# Fitting a nanobody to a Shewanella DUF3081 protein

A surface that mixes hydrocarbon with charge poses two problems at once: a binder must cover the nonpolar groups, and it must compensate the polar ones for the water it displaces. The target here, a DUF3081 family protein from Shewanella, presented such a surface. A helix carried aliphatic side chains alongside an arginine and an aspartate, while nearby loops and strands exposed aromatic rings, backbone groups and another aspartate.

Target sequence: MNHAINMTQALRVYALVIDKGTKAQDSQQANTQQLNTESDDNSYCYEEMLAWSDYDGYTAYLKYNQVTLTLLFHGKYLLDYPSDAKLAAFIQKLNKLANEVK

Starting nanobody (VHH) sequence: QVQLQESGGGLVQAGGSLRLSCAASGRTFSLYAMGWFRQAPGKEREFVTAITPRGGNTNYADSVKGRFTISRDNAKNTAYLQMNSLKPEDTAVYYCAGGVLPDLERAEYVPYWGQGTQVTVSS

In silico complex, binder last:
Amino acid sequence: MNHAINMTQALRVYALVIDKGTKAQDSQQANTQQLNTESDDNSYCYEEMLAWSDYDGYTAYLKYNQVTLTLLFHGKYLLDYPSDAKLAAFIQKLNKLANEVK
Amino acid sequence: QVQLQESGGGLVQAGGSLRLSCAASGRTFSLYAMGWFRQAPGKEREFVTAITPRGGNTNYADSVKGRFTISRDNAKNTAYLQMNSLKPEDTAVYYCAGGVLPDLERAEYVPYWGQGTQVTVSS
Repeated sequence: MNHAINMTQALRVYALVIDKGTKAQDSQQANTQQLNTESDDNSYCYEEMLAWSDYDGYTAYLKYNQVTLTLLFHGKYLLDYPSDAKLAAFIQKLNKLANEVK
Repeated sequence: QVQLQESGGGLVQAGGSLRLSCAASGRTFSLYAMGWFRQAPGKEREFVTAITPRGGNTNYADSVKGRFTISRDNAKNTAYLQMNSLKPEDTAVYYCAGGVLPDLERAEYVPYWGQGTQVTVSS
């Protein structure tokens, strides 16, 4: 029934990944533009969750196991996922990380 | 773990100026939007201003537009609020805020807050 992302939770998880994570190593140091766009030098990884933003922080991204959550102004978001099972796992991971946020 | 500490508050006469600073701990300051909120006695905390992570854009509440200026120095992990032409209505505790998106108008979306600094504007 409910597929809604809790926006406050997601933003706090983003902050957790940035604060406790390490810079993601570019697995494609060569010329794969799609990978460079999604996991450039500004990306961080914590507990397999990736986080990055656009140039000046207007859009924030979280990615876990082929699921990408795009965080937008006014509490809006977009989801890109290959299956309902992967989306469910993403939401479970998001909730797990949210429990670490003070 | 980011910690924010405000400084520069105090007592100032109406028409005067004051500059607040917000020092941030942690290695990722430049990845956060920064902002200021304020809370007067008996009122809810209200948005004052925000600045994007790289400083390319700013946003101001209508009540302070033209009088207040937000800036940041990412090399010093510090954000600033320059307050000019102060009015008694500006009296409040001012809080530094750090957030993921520069749309900080909703306090519930703010993961990091400073302890607050008192600004008192006498008539």

All structures and effects on binding described here were computed estimates, and none was measured. Residues are numbered sequentially along each chain rather than by an antibody convention. Each mutant was made from the running best, initially the starting nanobody, and compared with it.

## CDR2 and the target's Asp56 loop

In terms of binding the target, Gly56Asn in CDR2 was predicted to make the binder inferior to the running best. The glycine backbone had formed a hydrogen bond to target Asp56, whereas the asparagine only grazed target Tyr55 and Asp56. Hydrogen bonds also disappeared between binder Thr52 and target Asp56, and from binder Thr28 and Tyr32 to target Asp19. Glycine may have allowed a close approach that a side chain disturbed.

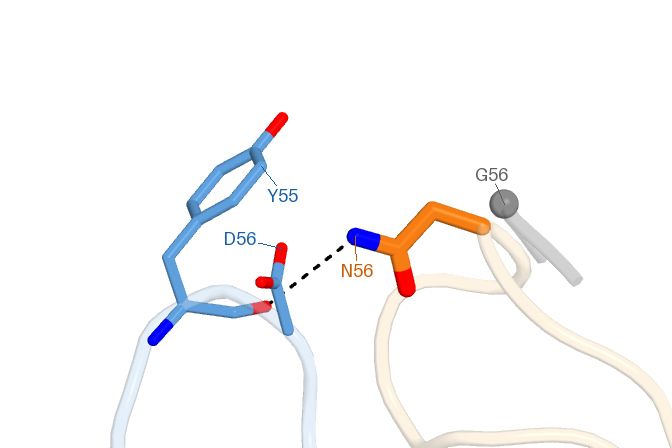
Gly56Asn beside target Tyr55 and Asp56, with the old residue in gray, the new side chain in orange and target residues in blue. The close-ups each come from a single predicted structure, whose polar contacts are dashed; the text goes by what most predictions agree on, which may be fewer bonds.

Predicted affinity following Thr52Ile, with the running best as reference, decreased. This CDR2 threonine had rested against target Asp56 and Tyr58 while hydrogen bonding to the aspartate. Isoleucine preserved the packing but had no hydroxyl to offer the carboxylate, a likely reason for the decline. The backbone bond from binder Arg54 to target Asp56 was among the other losses.

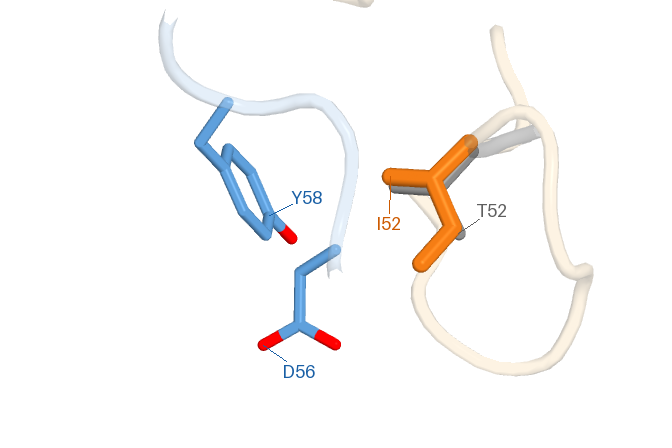
Thr52Ile with target Asp56 and Tyr58.

## Side chains around the site

Once Tyr109Arg was introduced into CDR3, the binder was expected to hold the target far more loosely. The tyrosine had lain against target Met7, Thr8, Leu11 and Gly75, a largely nonpolar patch. The mutant could not be placed reliably on the target, so its contacts were unknown, but a flexible, charged side chain was plausibly a poor substitute for a ring there.

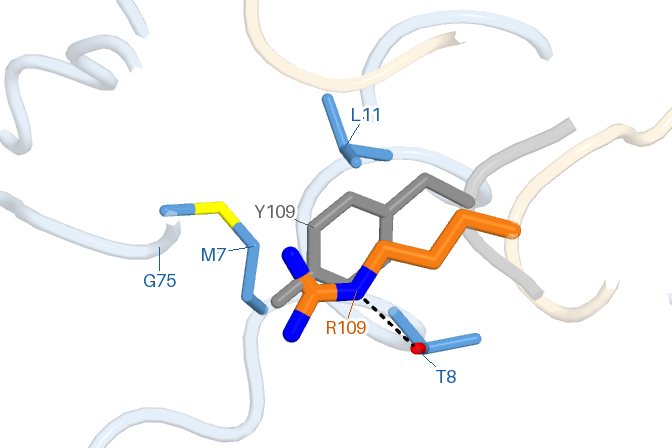
Tyr109Arg with target Met7, Thr8, Leu11 and Gly75.

The CDR1 replacement Leu31Trp made the binder inferior to the running best in modelled binding. Leucine had touched target Ile18 and Tyr44. Tryptophan kept both and reached target Asn42 and Trp52, while binder Arg27 gained a hydrogen bond to target Tyr44. These contacts did not explain the decline, a reminder that a larger interface need not be a better one.

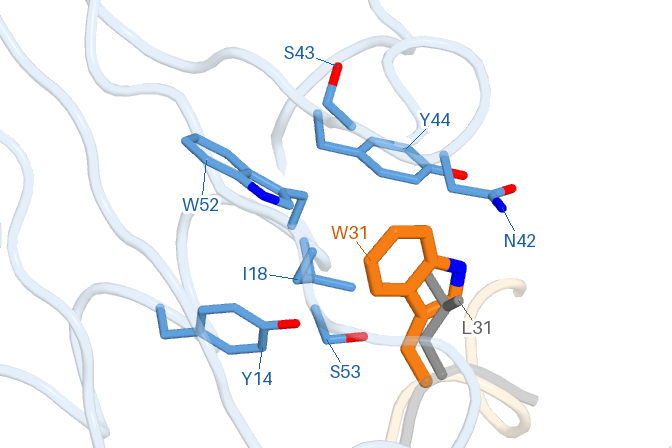
Leu31Trp among target residues including Ile18, Asn42, Tyr44 and Trp52.

Computed affinity fell following Thr52Met in CDR2. Methionine retained the contact with target Tyr58 but neither bonded to nor rested against target Asp56, and binder Thr28 and Tyr32 lost their hydrogen bonds to target Asp19. Branched and unbranched nonpolar side chains had now both fared worse, suggesting that threonine's hydroxyl, its small size or both mattered.

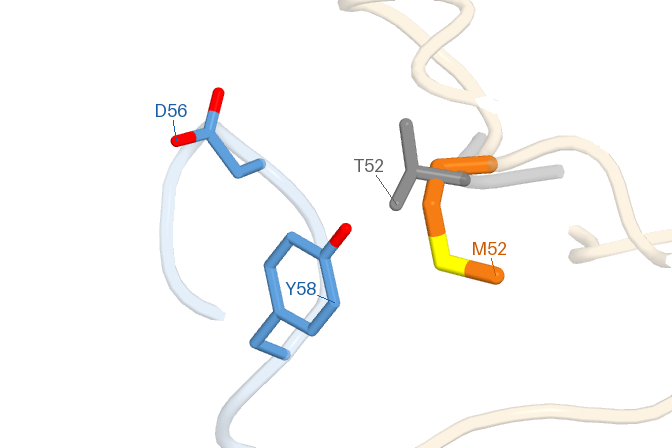
Thr52Met with target Asp56 and Tyr58.

With Thr52Lys and Arg54Tyr together in CDR2, the binder was predicted to bind far more loosely. The original pair had gripped the target loop, with threonine bonded to target Asp56 and arginine bonded both to that residue and to the backbone of target Tyr55. No dependable arrangement emerged for the mutant. Although lysine might seem a natural partner for aspartate, this pair gave no support to the idea, and neither replacement could be blamed alone.

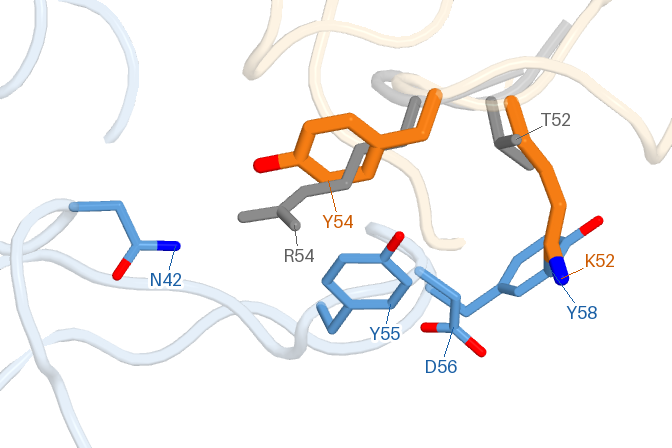
Thr52Lys and Arg54Tyr with target Asn42, Tyr55, Asp56 and Tyr58.

## Along the target helix

For predicted binding, Val110Ile in CDR3 made the binder superior to the running best. The valine backbone had hydrogen bonded to target Arg12, while isoleucine made no persistent contact with the target, so the contacts left the gain unexplained. The extra carbon may have influenced the packing of the binder's own loop. This mutant became the running best.

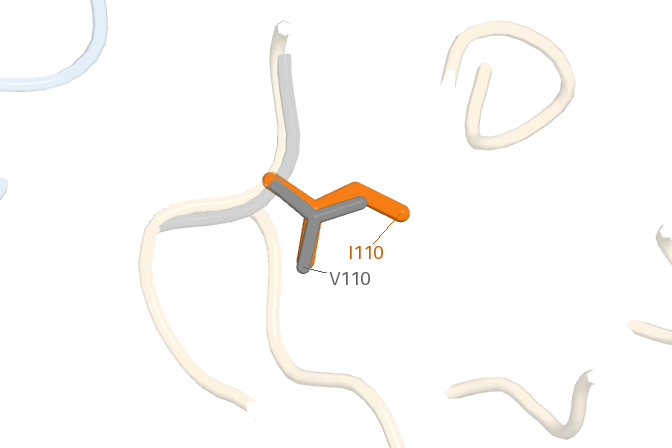
Val110Ile, with no target residue near enough to be drawn.

Following Arg27Leu in CDR1 and Tyr112Asn in CDR3, expected affinity decreased. Arginine had bonded to the backbone of target Asp19 and Gly21 at the end of the helix, whereas leucine merely brushed Asp19. Tyrosine had covered target Ala15 and Asp19 and bonded to the latter, whereas asparagine found no lasting partner. Binder Thr28 gained hydrogen bonds, but binder Tyr32 lost its hold on target Ala15. The loss of long, hydrogen-bonding side chains probably outweighed the gains, though their separate roles were unresolved.

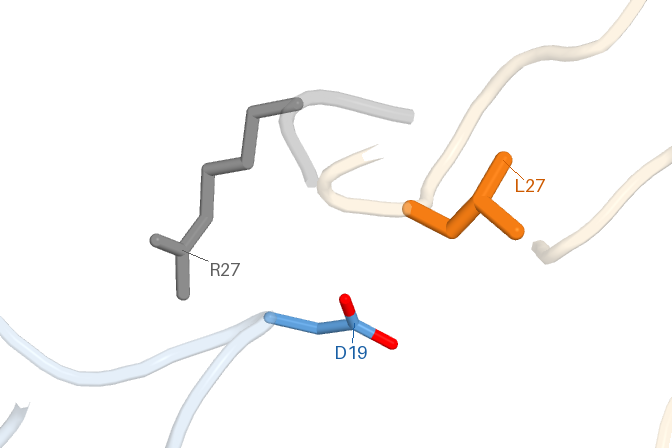
Arg27Leu near target Asp19, with the old binder superimposed on the new pose.

Once Pro111Val was placed in CDR3, the modelled binder held the target more tightly. Proline had touched only target Ala15, whereas valine also reached Leu11 and Arg12, on the preceding turn of the helix. Its branched side chain appeared to fit this face more fully. Elsewhere, binder Tyr32 and Leu101 gained packing against target Asp19 and Leu71, respectively, and binder Tyr109 lost contact with target Thr8. Pro111Val was carried forward with Val110Ile.

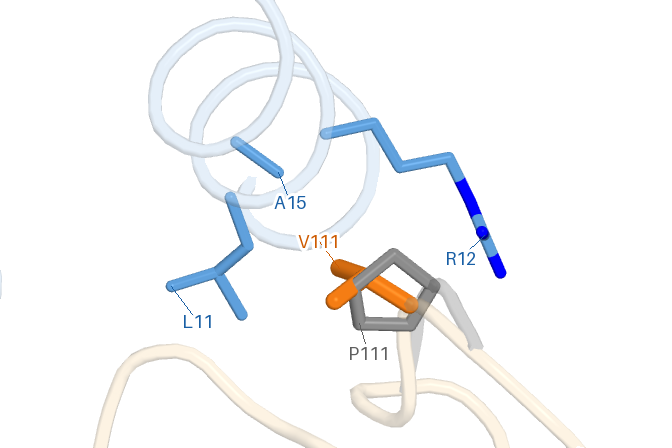
Pro111Val with target Leu11, Arg12 and Ala15.

## Around target Tyr58 and Tyr44

In terms of computed binding, Pro53Ser with Asn57Asp in CDR2 left the binder on par with the running best. Serine exchanged proline's packing against target Asp56 and Gly57 for a hydrogen bond to the Asp56 backbone. The new aspartate kept asparagine's bond to target Tyr58 and also leaned against that residue, while binder Pro102 lost contact with target Gly57. Gains and losses may have balanced, and the pair was not retained.

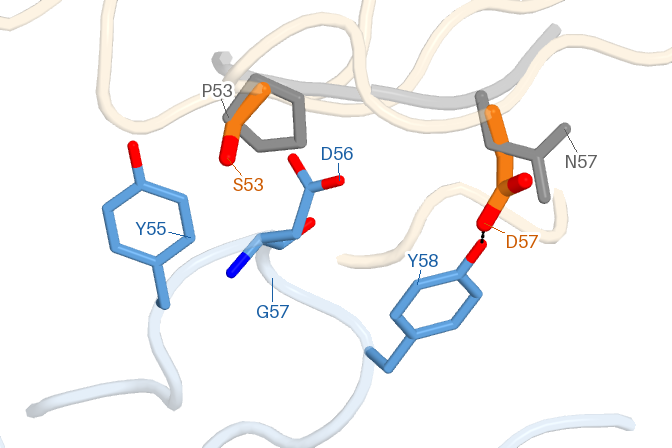
Pro53Ser and Asn57Asp with target Tyr55, Asp56, Gly57 and Tyr58.

Predicted affinity was maintained following Asn57Asp alone. Aspartate again preserved the hydrogen bond to target Tyr58 and added packing against it. Both an amide and a carboxylate can accept a bond from a tyrosine hydroxyl, which could explain the indifference to charge. The running best was unchanged.

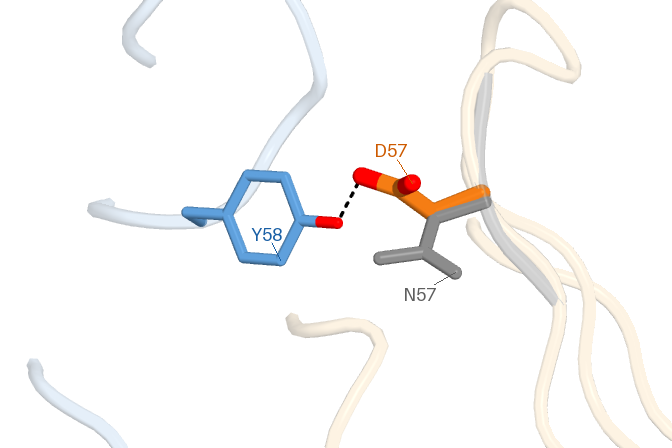
Asn57Asp with target Tyr58.

With Leu31Lys in CDR1, the binder was expected to bind as before. Lysine lay against target Ile18 and Tyr44, as leucine had. Its methylene groups presumably supplied similar nonpolar surface, without the rigid bulk of tryptophan, while its charge could remain in water. Leucine was kept.

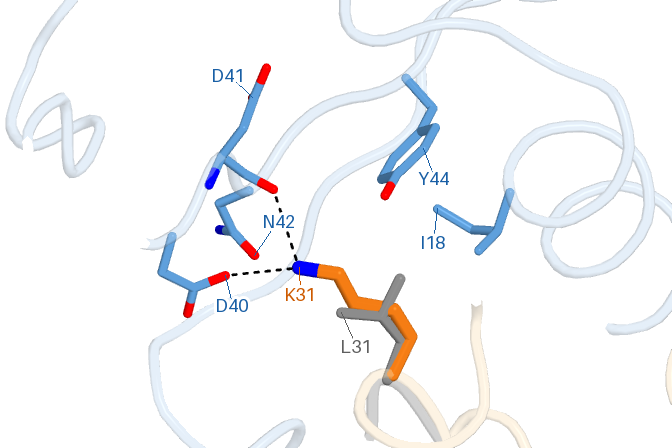
Leu31Lys with target Ile18, Asp40, Asp41, Asn42 and Tyr44.

## CDR3 and the nonpolar surface

Together, Leu104Phe and Tyr109Trp in CDR3 were predicted to make the binder superior to the running best. Neither leucine nor phenylalanine at binder position 104 touched the target consistently. Tryptophan kept tyrosine's contacts with target Met7, Leu11 and Gly75 and added Thr8 and His74, and binder Glu105 now lay against that histidine and hydrogen bonded to it. Broader coverage by the indole ring was a plausible explanation, but an indirect contribution from phenylalanine could not be excluded. Both replacements entered the running best.

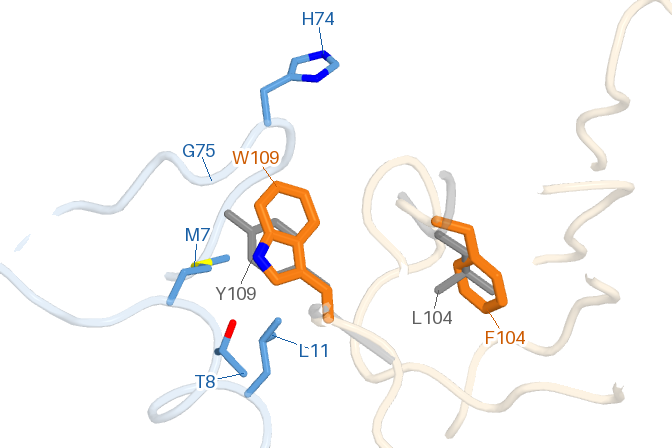
Leu104Phe and Tyr109Trp with target Met7, Thr8, Leu11, His74 and Gly75.

Following Asn57Asp in CDR2 and Leu101Tyr in CDR3, modelled affinity dropped below that of the running best. Aspartate preserved the contacts with target Tyr58. Leucine had sat against target Thr59, Ala60 and Leu72; tyrosine instead met target Leu11, Tyr58, Leu71, Leu72 and Phe73 and bonded to the Leu72 backbone. Binder Arg54 and Pro102 lost packing against target Asp56 and Gly57, respectively. Because Asn57Asp had been neutral in an earlier background, the likelier cause was the tyrosine, whose ring may not have fitted where leucine had.

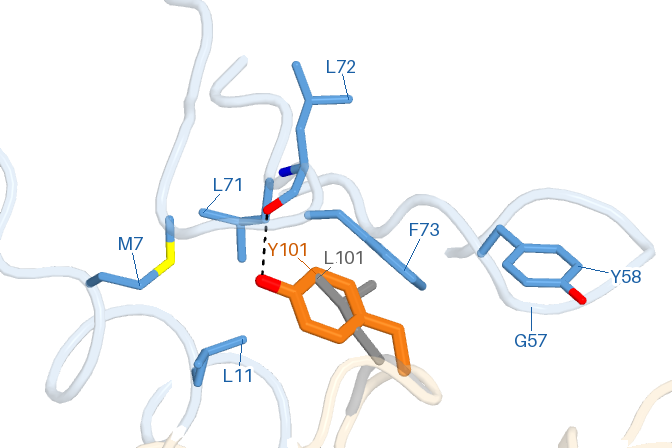
Leu101Tyr among target residues including Leu11, Tyr58, Leu71, Leu72 and Phe73.

## The CDR1 and CDR2 flanks

Leu31Val in CDR1 with Pro53Ala in CDR2 left predicted binding level with the running best. Valine still touched target Ile18 but no longer reached Tyr44. Alanine only skimmed target Asp56, where proline had rested against both Asp56 and Gly57. Binder Arg54, Leu101 and Pro102 also lost some packing. These contacts apparently contributed little on balance, and the mutant was set aside.

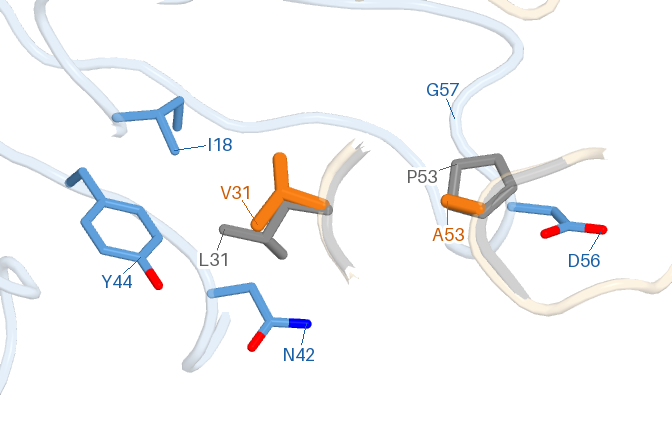
Leu31Val and Pro53Ala with target Ile18, Asn42, Tyr44, Asp56 and Gly57.

Once Arg54Lys was introduced into CDR2, the binder was computed to hold the target much as before. Lysine lost arginine's hydrogen bond to the backbone of target Tyr55, but kept the packing against target Tyr55 and Asp56 and the bond from its own backbone to Asp56. A long, positive side chain beside the aspartate seemed sufficient. Arginine remained in the running best.

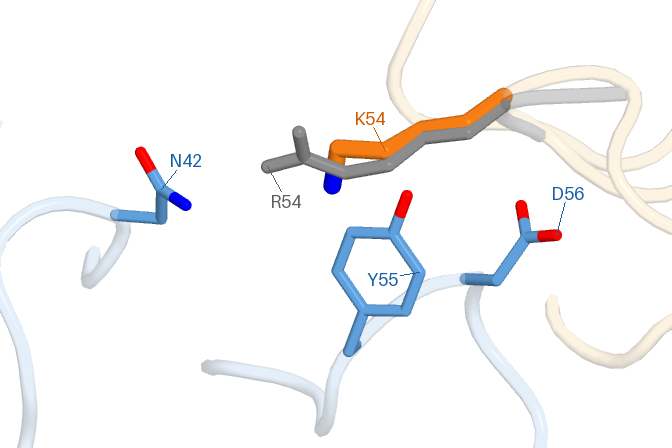
Arg54Lys with target Asn42, Tyr55 and Asp56.

## The interface as a whole

The best design combined Leu104Phe, Tyr109Trp, Val110Ile and Pro111Val, all in CDR3. It was predicted to bind far better than the starting nanobody, and its interface was modelled with confidence.

Final sequence: QVQLQESGGGLVQAGGSLRLSCAASGRTFSLYAMGWFRQAPGKEREFVTAITPRGGNTNYADSVKGRFTISRDNAKNTAYLQMNSLKPEDTAVYYCAGGVLPDFERAEWIVYWGQGTQVTVSS

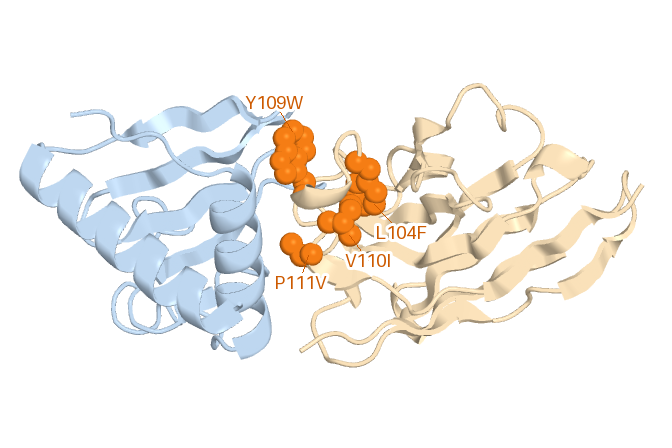
The final complex, with the target in pale blue, the binder in pale orange and the side chains that differ from the start as orange spheres.

The predictions favored well-fitted nonpolar side chains in CDR3: a large aromatic at binder position 109 against target Met7 and Leu11, valine at 111 along the helix, and probably leucine rather than tyrosine at 101. Binder Ile110 helped for reasons the contacts did not reveal, and Phe104 was favored only as part of a pair.

Around the target's aspartates, the predictions favored keeping the existing hydrogen-bonding groups. Binder Thr52 and Gly56 engaged target Asp56, supported by arginine or lysine at 54, while binder Arg27, Thr28, Tyr32 and Tyr112 surrounded target Asp19. Binder positions 31, 53 and 57 tolerated modest changes without gain. The choices to avoid, by these predictions, were arginine at 109, tryptophan at 31, asparagine at 56, larger side chains lacking a hydroxyl at 52, and the joint removal of Arg27 and Tyr112.